Target: mRNA interferase from Actinomycetota, possibly one domain of the full protein: MNPGTIWYAKPDPTVGREQTGRRPVLVVSSSDFARNIPDLVVAVPLTSRDRGLRHHISVVGDDTNLESETWALCEQVRAISRSRLDRMVGTVDRATLEAVRGVIATFLDL
Binder: the starting nanobody, numbered sequentially along the chain: EVQLVESGGGLVQAGGSLRLSCVASGITISNYVMAWYRQPPGNERDWVATIVHDFTFYADSVKGRFTVSRDNAKNTLYLQMNSLEPEDTATYYCWDNRARIWGQGTLVTVSS

Backbone model:
Amino acid sequence: MNPGTIWYAKPDPTVGREQTGRRPVLVVSSSDFARNIPDLVVAVPLTSRDRGLRHHISVVGDDTNLESETWALCEQVRAISRSRLDRMVGTVDRATLEAVRGVIATFLDL
Amino acid sequence: EVQLVESGGGLVQAGGSLRLSCVASGITISNYVMAWYRQPPGNERDWVATIVHDFTFYADSVKGRFTVSRDNAKNTLYLQMNSLEPEDTATYYCWDNRARIWGQGTLVTVSS
Repeated sequence: MNPGTIWYAKPDPTVGREQTGRRPVLVVSSSDFARNIPDLVVAVPLTSRDRGLRHHISVVGDDTNLESETWALCEQVRAISRSRLDRMVGTVDRATLEAVRGVIATFLDL
Repeated sequence: EVQLVESGGGLVQAGGSLRLSCVASGITISNYVMAWYRQPPGNERDWVATIVHDFTFYADSVKGRFTVSRDNAKNTLYLQMNSLEPEDTATYYCWDNRARIWGQGTLVTVSS
């Protein structure tokens, strides 16, 4: 999985009150991560709801193919199984990817 | 009409400094994602710096030398470029992710 790609992800069957629908996620893990740990990605959930929070980053790009304005929930970054990635939807531009990665890094004092 | 207009480019000696400006019109810039890119002669457009709210992030090649900032009252994005090197020669573009537009670019030429 290449960084900056947007996928619909299947619900995690091991999570308690599982949501039944697919959710868009933005892959933020590096190409090196993908080569060395091919069964996982690190991704950020996307939402169409703007809550006005500074760490919710507007997701744009030439080829996002998202139907509405969308935000990356950086505080909800997580590792997910690659097998949950159902369908690639689009991509974000470099500036947006670096913004999302940078905000996550700030959460880790990096 | 929404426009981004870059200015401040020019010819400068290696080791010199320039400050680029990007004035927005027809849109109020905000604390959302804005960025600087550059296109060296004969090459593709490369990412330089991103600002989102009060966070700033830089490409490795410019880290420590360039500073991106934003003045919302003047509706202007800035790029302060210090310790310029010949490989910084490029047309510099600002970009705004909410409006999803580019400026016309401003040429920076760094001579050795």
Nothing here was measured in a laboratory; the structures and the binding effects are all computational predictions.

**Mutant 1: V52A and F57L**

Q: Both substitutions fall in CDR2 of the starting nanobody. Val52 sits against the target's Ile57, and Phe57 covers the target's Ala99, Gly102 and Val103. What happens when both side chains become smaller but stay apolar?

A: Computed binding goes down, and the starting design remains the best design so far. The model doesn't settle on a reliable placement for either new residue, so no new contacts can be described. Ala52 probably offers Ile57 less apolar surface, but the two effects can't be separated.

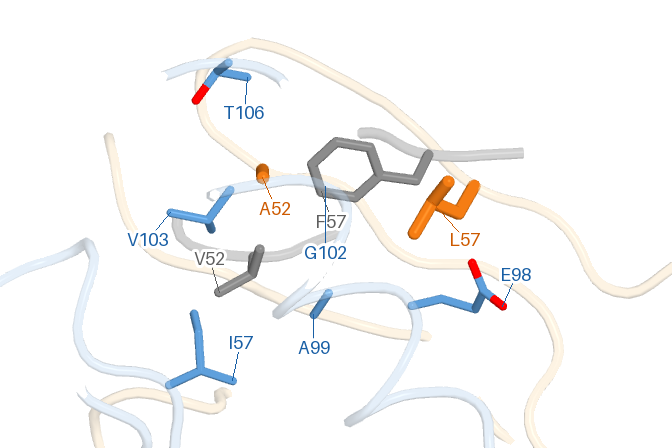
V52A and F57L, with old side chains gray, new ones orange, and the target's Ile57, Glu98, Ala99, Gly102, Val103 and Thr106 blue. Throughout, dashed lines are the polar contacts of just the one model drawn; the text goes by what most predictions agree on, which may be fewer bonds.

**Mutant 2: V52Y and R100T**

Q: Val52 again starts against the target's Ile57. Arg100, in CDR3, only grazes the target's Val60 and Gly61. Does a large aromatic at 52, with a small polar residue at 100, help?

A: The pair is favored by the calculation, and both substitutions are carried forward. Tyr52 keeps Ile57, adds contact with the target's Arg54 and Val103, and hydrogen-bonds to the backbone of Arg54 and His56. Thr100 still makes only slight contact, and the binder's Phe55 loses its packing on Arg54. Tyr52's size and polar group are the likelier source of the gain, though Thr100 isn't tested alone.

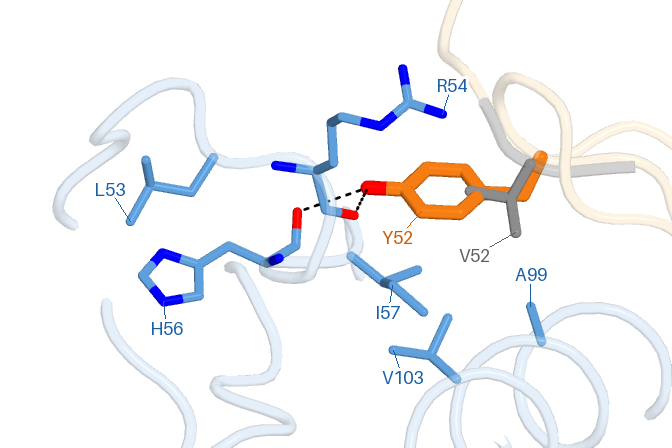
V52Y beside the target's Leu53, Arg54, His56, Ile57, Ala99 and Val103.

**Mutant 3: H53S and F57R**

Q: In CDR2 of the best design so far, His53 rests on the target's Arg54, and Phe57 covers Ala99 and Gly102. The target's acidic Glu98 is close by. Can Arg57 exploit it?

A: The mutant underperforms in silico and is set aside. Arg57 does form a salt bridge with Glu98, but Ser53 has little contact with Arg54. Elsewhere, binder residues Thr50 and Tyr52 lose hydrogen bonds to the target's backbone, and the binder's Arg70 comes near the target's Arg54. Those losses and the like charges may outweigh the new salt bridge.

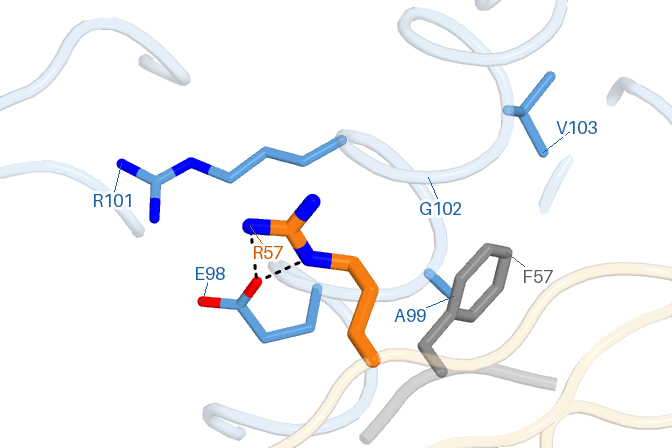
F57R beside the target's Glu98, Ala99, Arg101, Gly102 and Val103.

**Mutant 4: A35W and T50L**

Q: Ala35, in CDR1, lightly touches the target's Ala95. Thr50, in CDR2, hydrogen-bonds to the backbone of Ala95 and packs against Ala99. What do two bulkier, more apolar side chains do here?

A: The modelled interaction gets much weaker, so neither substitution is kept. No dependable pose emerges for Trp35 or Leu50. Leu can't replace Thr50's side-chain hydrogen bond, and Trp is far larger than Ala; either could contribute.

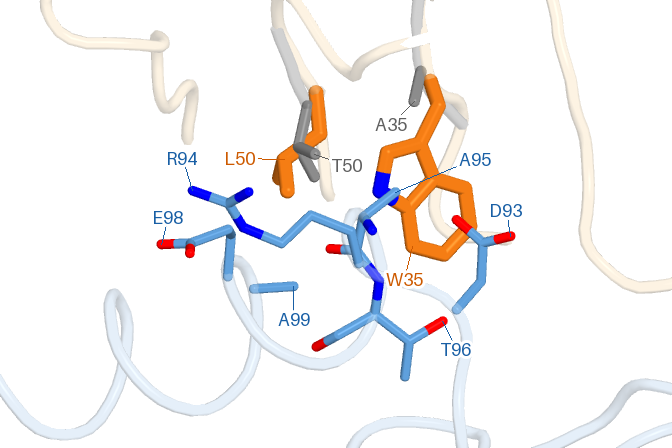
A35W and T50L laid onto the earlier design's pose, with the target's Asp93, Arg94, Ala95, Thr96, Glu98 and Ala99.

**Mutant 5: D54E and R98Y**

Q: Asp54, in CDR2, forms a salt bridge with the target's Arg54, while Arg98, in CDR3, packs on Val60. Is Glu, with the same charge, an equal replacement for Asp when Tyr also enters at 98?

A: No: computed binding goes down, and the best design so far stands. Glu54 and Tyr98 each keep only marginal contact with their old partners, and the binder's Thr50 loses its contacts with Ala95 and Ala99. Glu is longer than Asp, so matching charge alone may not preserve the salt bridge.

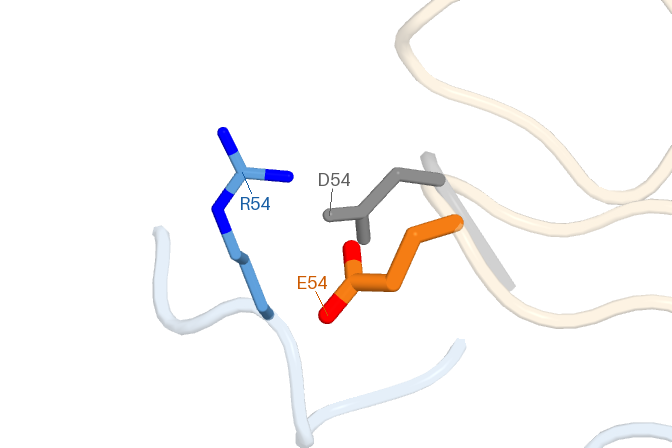
D54E beside the target's Arg54.

**Mutant 6: F55R and F57Y**

Q: Phe55 and Phe57 are CDR2 neighbors. The first packs on the target's Val103 and Thr106, the second on Ala99 and Gly102. How does the interface take a positive charge at 55 and an added hydroxyl at 57?

A: The calculation strongly disfavors this mutant, and both Phe residues stay. Neither replacement has a trustworthy modelled position. Arg55 trades an apolar aromatic for a positive charge in a region that includes the target's Arg54, a plausible problem, but Tyr57's share is unknown.

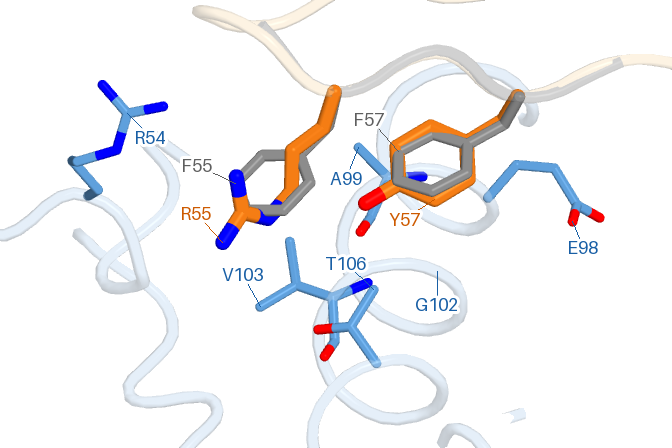
F55R and F57Y laid onto the earlier design's pose, with the target's Arg54, Glu98, Ala99, Gly102, Val103 and Thr106.

**Mutant 7: T50S and F57N**

Q: Thr50 hydrogen-bonds to the backbone of the target's Ala95 and packs on Ala99; Phe57 still covers Ala99 and Gly102. What follows from trimming the first and making the second polar?

A: The mutant outperforms the best design so far in silico, and both substitutions are carried forward. Ser50 reproduces Thr50's contacts. Asn57 gives up Ala99 but keeps Gly102, and it hydrogen-bonds to Glu98 through both that residue's backbone and its side chain. A polar side chain probably suits Glu98 well, although the test doesn't isolate Asn57 from Ser50.

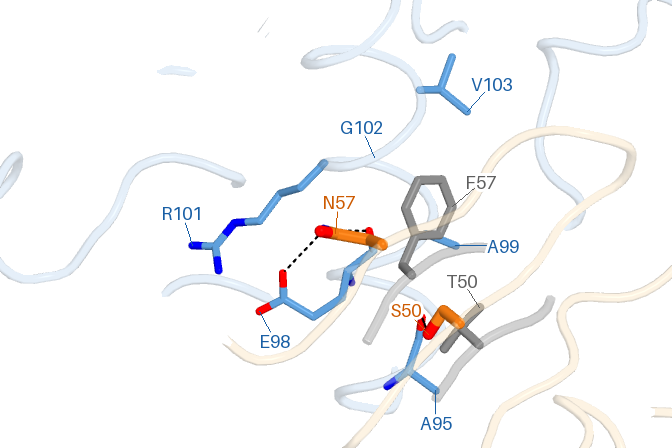
T50S and F57N beside the target's Ala95, Glu98, Ala99, Arg101, Gly102 and Val103.

**Mutant 8: D54Y and R98K**

Q: Asp54 holds the target's Arg54 in a salt bridge, and Arg98 packs on Val60. Can an uncharged aromatic take over at 54 while Lys replaces Arg at 98?

A: Computed binding is essentially unchanged, so the best design so far is retained without these substitutions. Tyr54 packs on Arg54, Lys98 lightly meets Val60 and Glu69, and the binder's Asn97 gains a hydrogen bond to Thr96. Aromatic packing may partly stand in for the lost salt bridge.

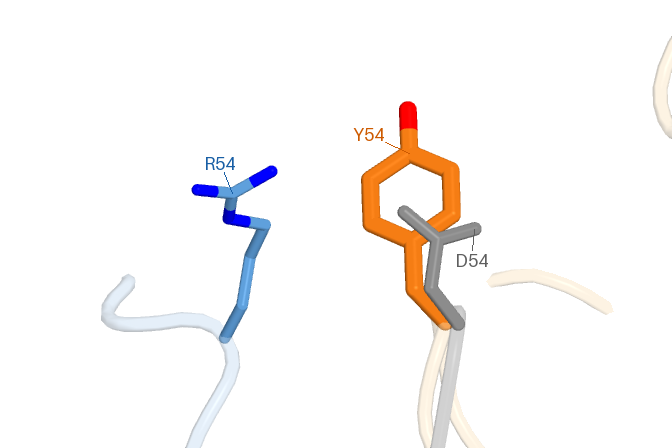
D54Y beside the target's Arg54.

**Mutant 9: S50D and D54T**

Q: Ser50 hydrogen-bonds to the backbone of the target's Ala95 and packs on Ala99, while Asp54 pairs with Arg54. What if the negative charge moves, in effect, from 54 to 50?

A: Computed binding falls sharply, and neither substitution is adopted. Asp50 packs on Ala95 but loses the hydrogen bond and Ala99; Thr54 has no lasting contact. The binder's Tyr52 regains Arg54, but its Phe55 loses His55 and Phe107. The neutral Thr can't form a salt bridge, which probably accounts for part of the drop.

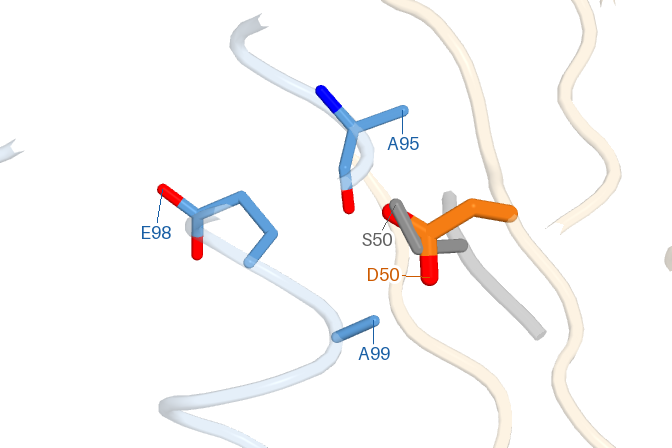
S50D beside the target's Ala95, Glu98 and Ala99.

**Mutant 10: Y52V**

Q: Tyr52 hydrogen-bonds to the backbone of the target's His56 and packs on His56 and Ile57. This single substitution restores the starting residue, now with Ser50, Asn57 and Thr100 present. Is Tyr still worth having?

A: Computed binding goes up without it, so Val52 is carried forward. Val52 touches only Ile57, and the binder's Phe55 loses His55. The contact list, which shrinks, doesn't explain the gain. A small apolar side chain may simply suit Ile57 better in this setting.

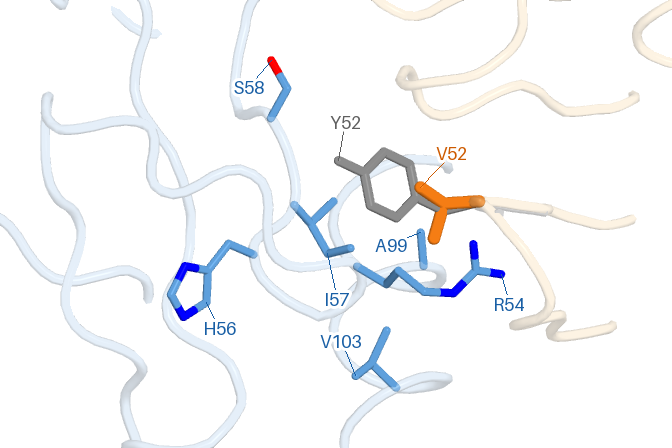
Y52V beside the target's Arg54, His56, Ile57, Ser58, Ala99 and Val103.

**Mutant 11: Y32L and F55W**

Q: Tyr32, in CDR1, packs on the target's Ser58 and Glu69 and hydrogen-bonds to Glu69. Phe55 packs on Arg54, Val103, Thr106 and Phe107. What is the net effect of losing one aromatic and enlarging another?

A: The calculation finds no real difference, and the best design so far keeps Tyr32 and Phe55. Leu32 loses steady contact, whereas Trp55 retains every Phe55 partner and adds His55. The binder's Arg98 also forms a salt bridge with Glu69. These gains may offset the loss at 32.

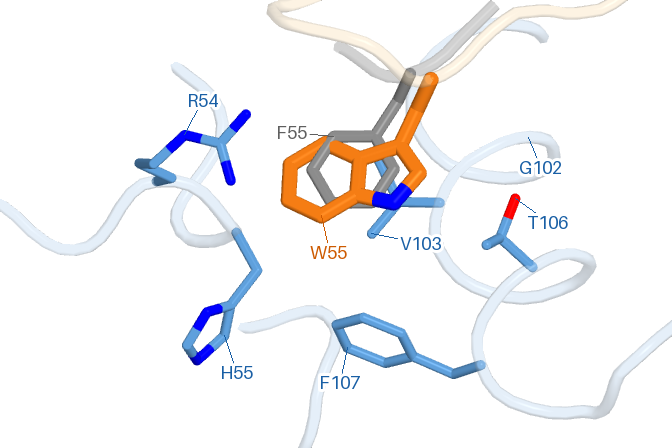
F55W beside the target's Arg54, His55, Gly102, Val103, Thr106 and Phe107.

**Mutant 12: S50T and H53N**

Q: Ser50 contacts Ala95 and Ala99 of the target, and His53 packs on Arg54. Would Thr50, the starting residue, work alongside Asn53?

A: The pair is disfavored by the calculation and not kept. Yet Thr50 makes the same contacts as Ser50, and Asn53 keeps Arg54 while adding a hydrogen bond to its backbone. The contacts don't explain this result.

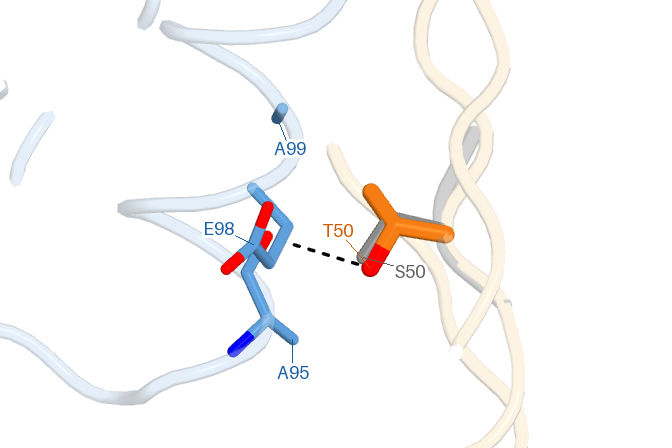
S50T beside the target's Ala95, Glu98 and Ala99.

**Mutant 13: S50W and V52W**

Q: Ser50 serves the target's Ala95 and Ala99, and Val52 serves Ile57. Can this part of CDR2 hold two Trp side chains?

A: The modelled interaction becomes far weaker, and Ser50 and Val52 remain. Neither Trp has a reliable pose. Excess size is the likely difficulty, though the pair doesn't show which position suffers more.

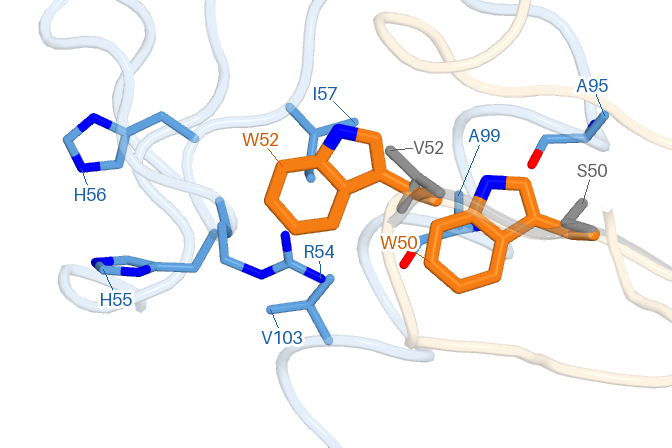
S50W and V52W laid onto the earlier design's pose, with the target's Arg54, His55, His56, Ile57, Ala95, Ala99 and Val103.

**Mutant 14: Y32M and N57L**

Q: Tyr32 packs on Ser58 and Glu69 of the target and hydrogen-bonds to Glu69. Asn57 packs on Glu98 and Gly102 and hydrogen-bonds to Glu98. Can apolar side chains replace both?

A: This mutant does far worse in silico, and both substitutions are dropped. Met32 finds no steady partner. Leu57 still packs on Glu98 and Gly102 but has no hydrogen bonds, and the binder's Ser50 loses Ala95 and Ala99. Apolar side chains probably serve the two acidic residues poorly.

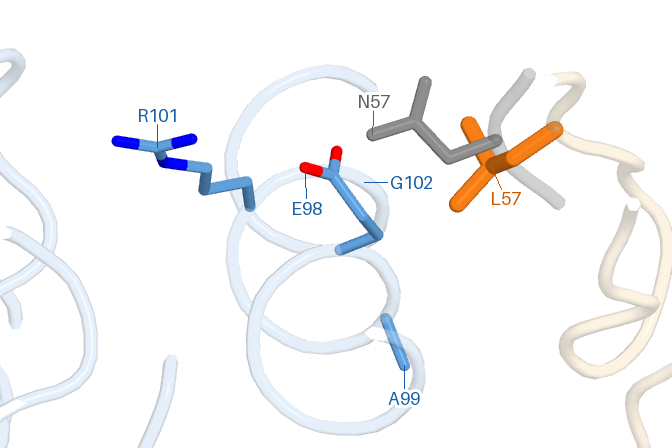
N57L beside the target's Glu98, Ala99, Arg101 and Gly102.

**Mutant 15: S50N and R98L**

Q: Ser50 hydrogen-bonds to the backbone of Ala95 and packs on Ala99; Arg98 now only skims the target's Val60. Does Asn, also polar, work at 50 with Leu at 98?

A: Computed binding drops heavily, and the best design so far is unchanged. Asn50 keeps Ala99 but not the hydrogen bond, while Leu98 packs on Val60. Asn is larger than Ser, so polarity without the right size may not be enough at 50.

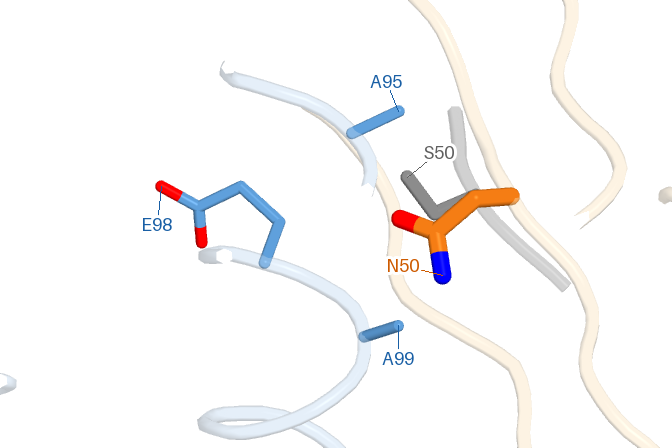
S50N beside the target's Ala95, Glu98 and Ala99.

**Mutant 16: F55D and N57A**

Q: Phe55 packs on Arg54, Val103, Thr106 and Phe107 of the target, and Asn57 packs on Glu98 and Gly102 and hydrogen-bonds to Glu98. What do an acid at 55 and a minimal side chain at 57 leave behind?

A: The mutant is strongly disfavored, and neither substitution is kept. Asp55 hydrogen-bonds to Thr106 and still touches Val103, but loses Arg54 and Phe107. Ala57 retains only packing on Glu98. Losing the aromatic surface and Asn57's hydrogen bonds probably both matter.

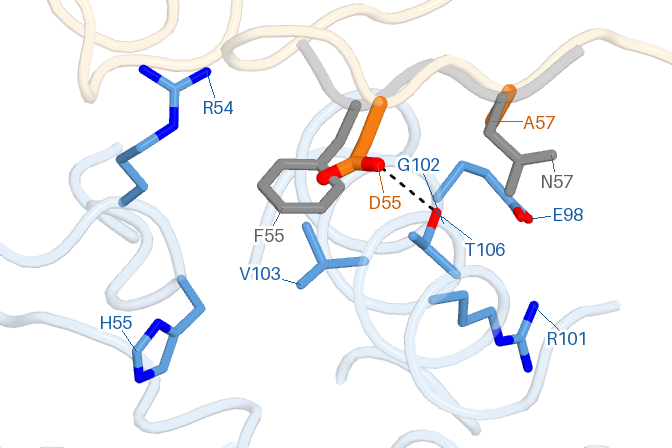
F55D and N57A beside the target's Arg54, His55, Glu98, Arg101, Gly102, Val103 and Thr106.

**The final design**

The overall best is the design reached with Y52V. It differs from the start by T50S, F57N and R100T, and its computed binding is far better: EVQLVESGGGLVQAGGSLRLSCVASGITISNYVMAWYRQPPGNERDWVASIVHDFTNYADSVKGRFTVSRDNAKNTLYLQMNSLEPEDTATYYCWDNRATIWGQGTLVTVSS

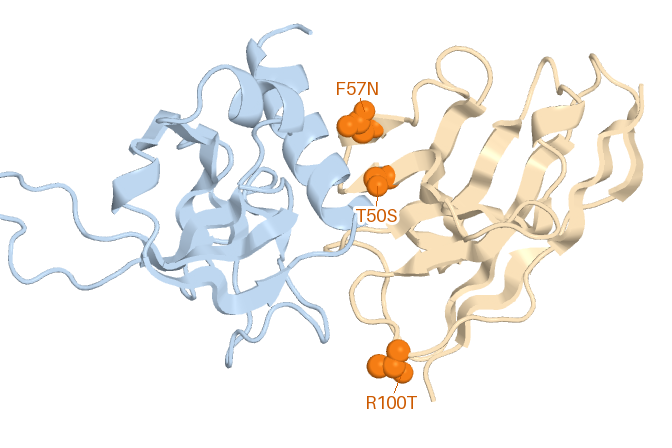
The whole final complex, with the target pale blue, the binder pale orange, and the side chains that differ from the start as orange spheres.

**What this target wants from a binder**

The predictions favor a CDR2 with a distinct role at each position. Position 50 favors a small hydroxyl side chain that reaches the backbone of Ala95; Leu, Asp, Asn and Trp all appear in losing pairs. At 52, compact Val beats Tyr in the one direct test. Position 54 favors Asp for Arg54, though Tyr, paired with R98K, comes out level. Position 55 favors a broad aromatic, Phe or perhaps Trp, over a charge. Position 57 favors Asn, which can hydrogen-bond to Glu98; Leu, Arg, Tyr and Ala all sit in losing pairs.

Outside CDR2, Tyr32 meets Glu69, but its importance is unsettled, since one mutant lacking it draws level. Tyr37, Trp47, Trp95 and Asn97 also contact the target but are never varied, so their value is untested. The predictions advise against oversized side chains at 50 and 52, and against judging a substitution by its number of contacts. Most of these lessons rest on paired substitutions, so they remain tentative.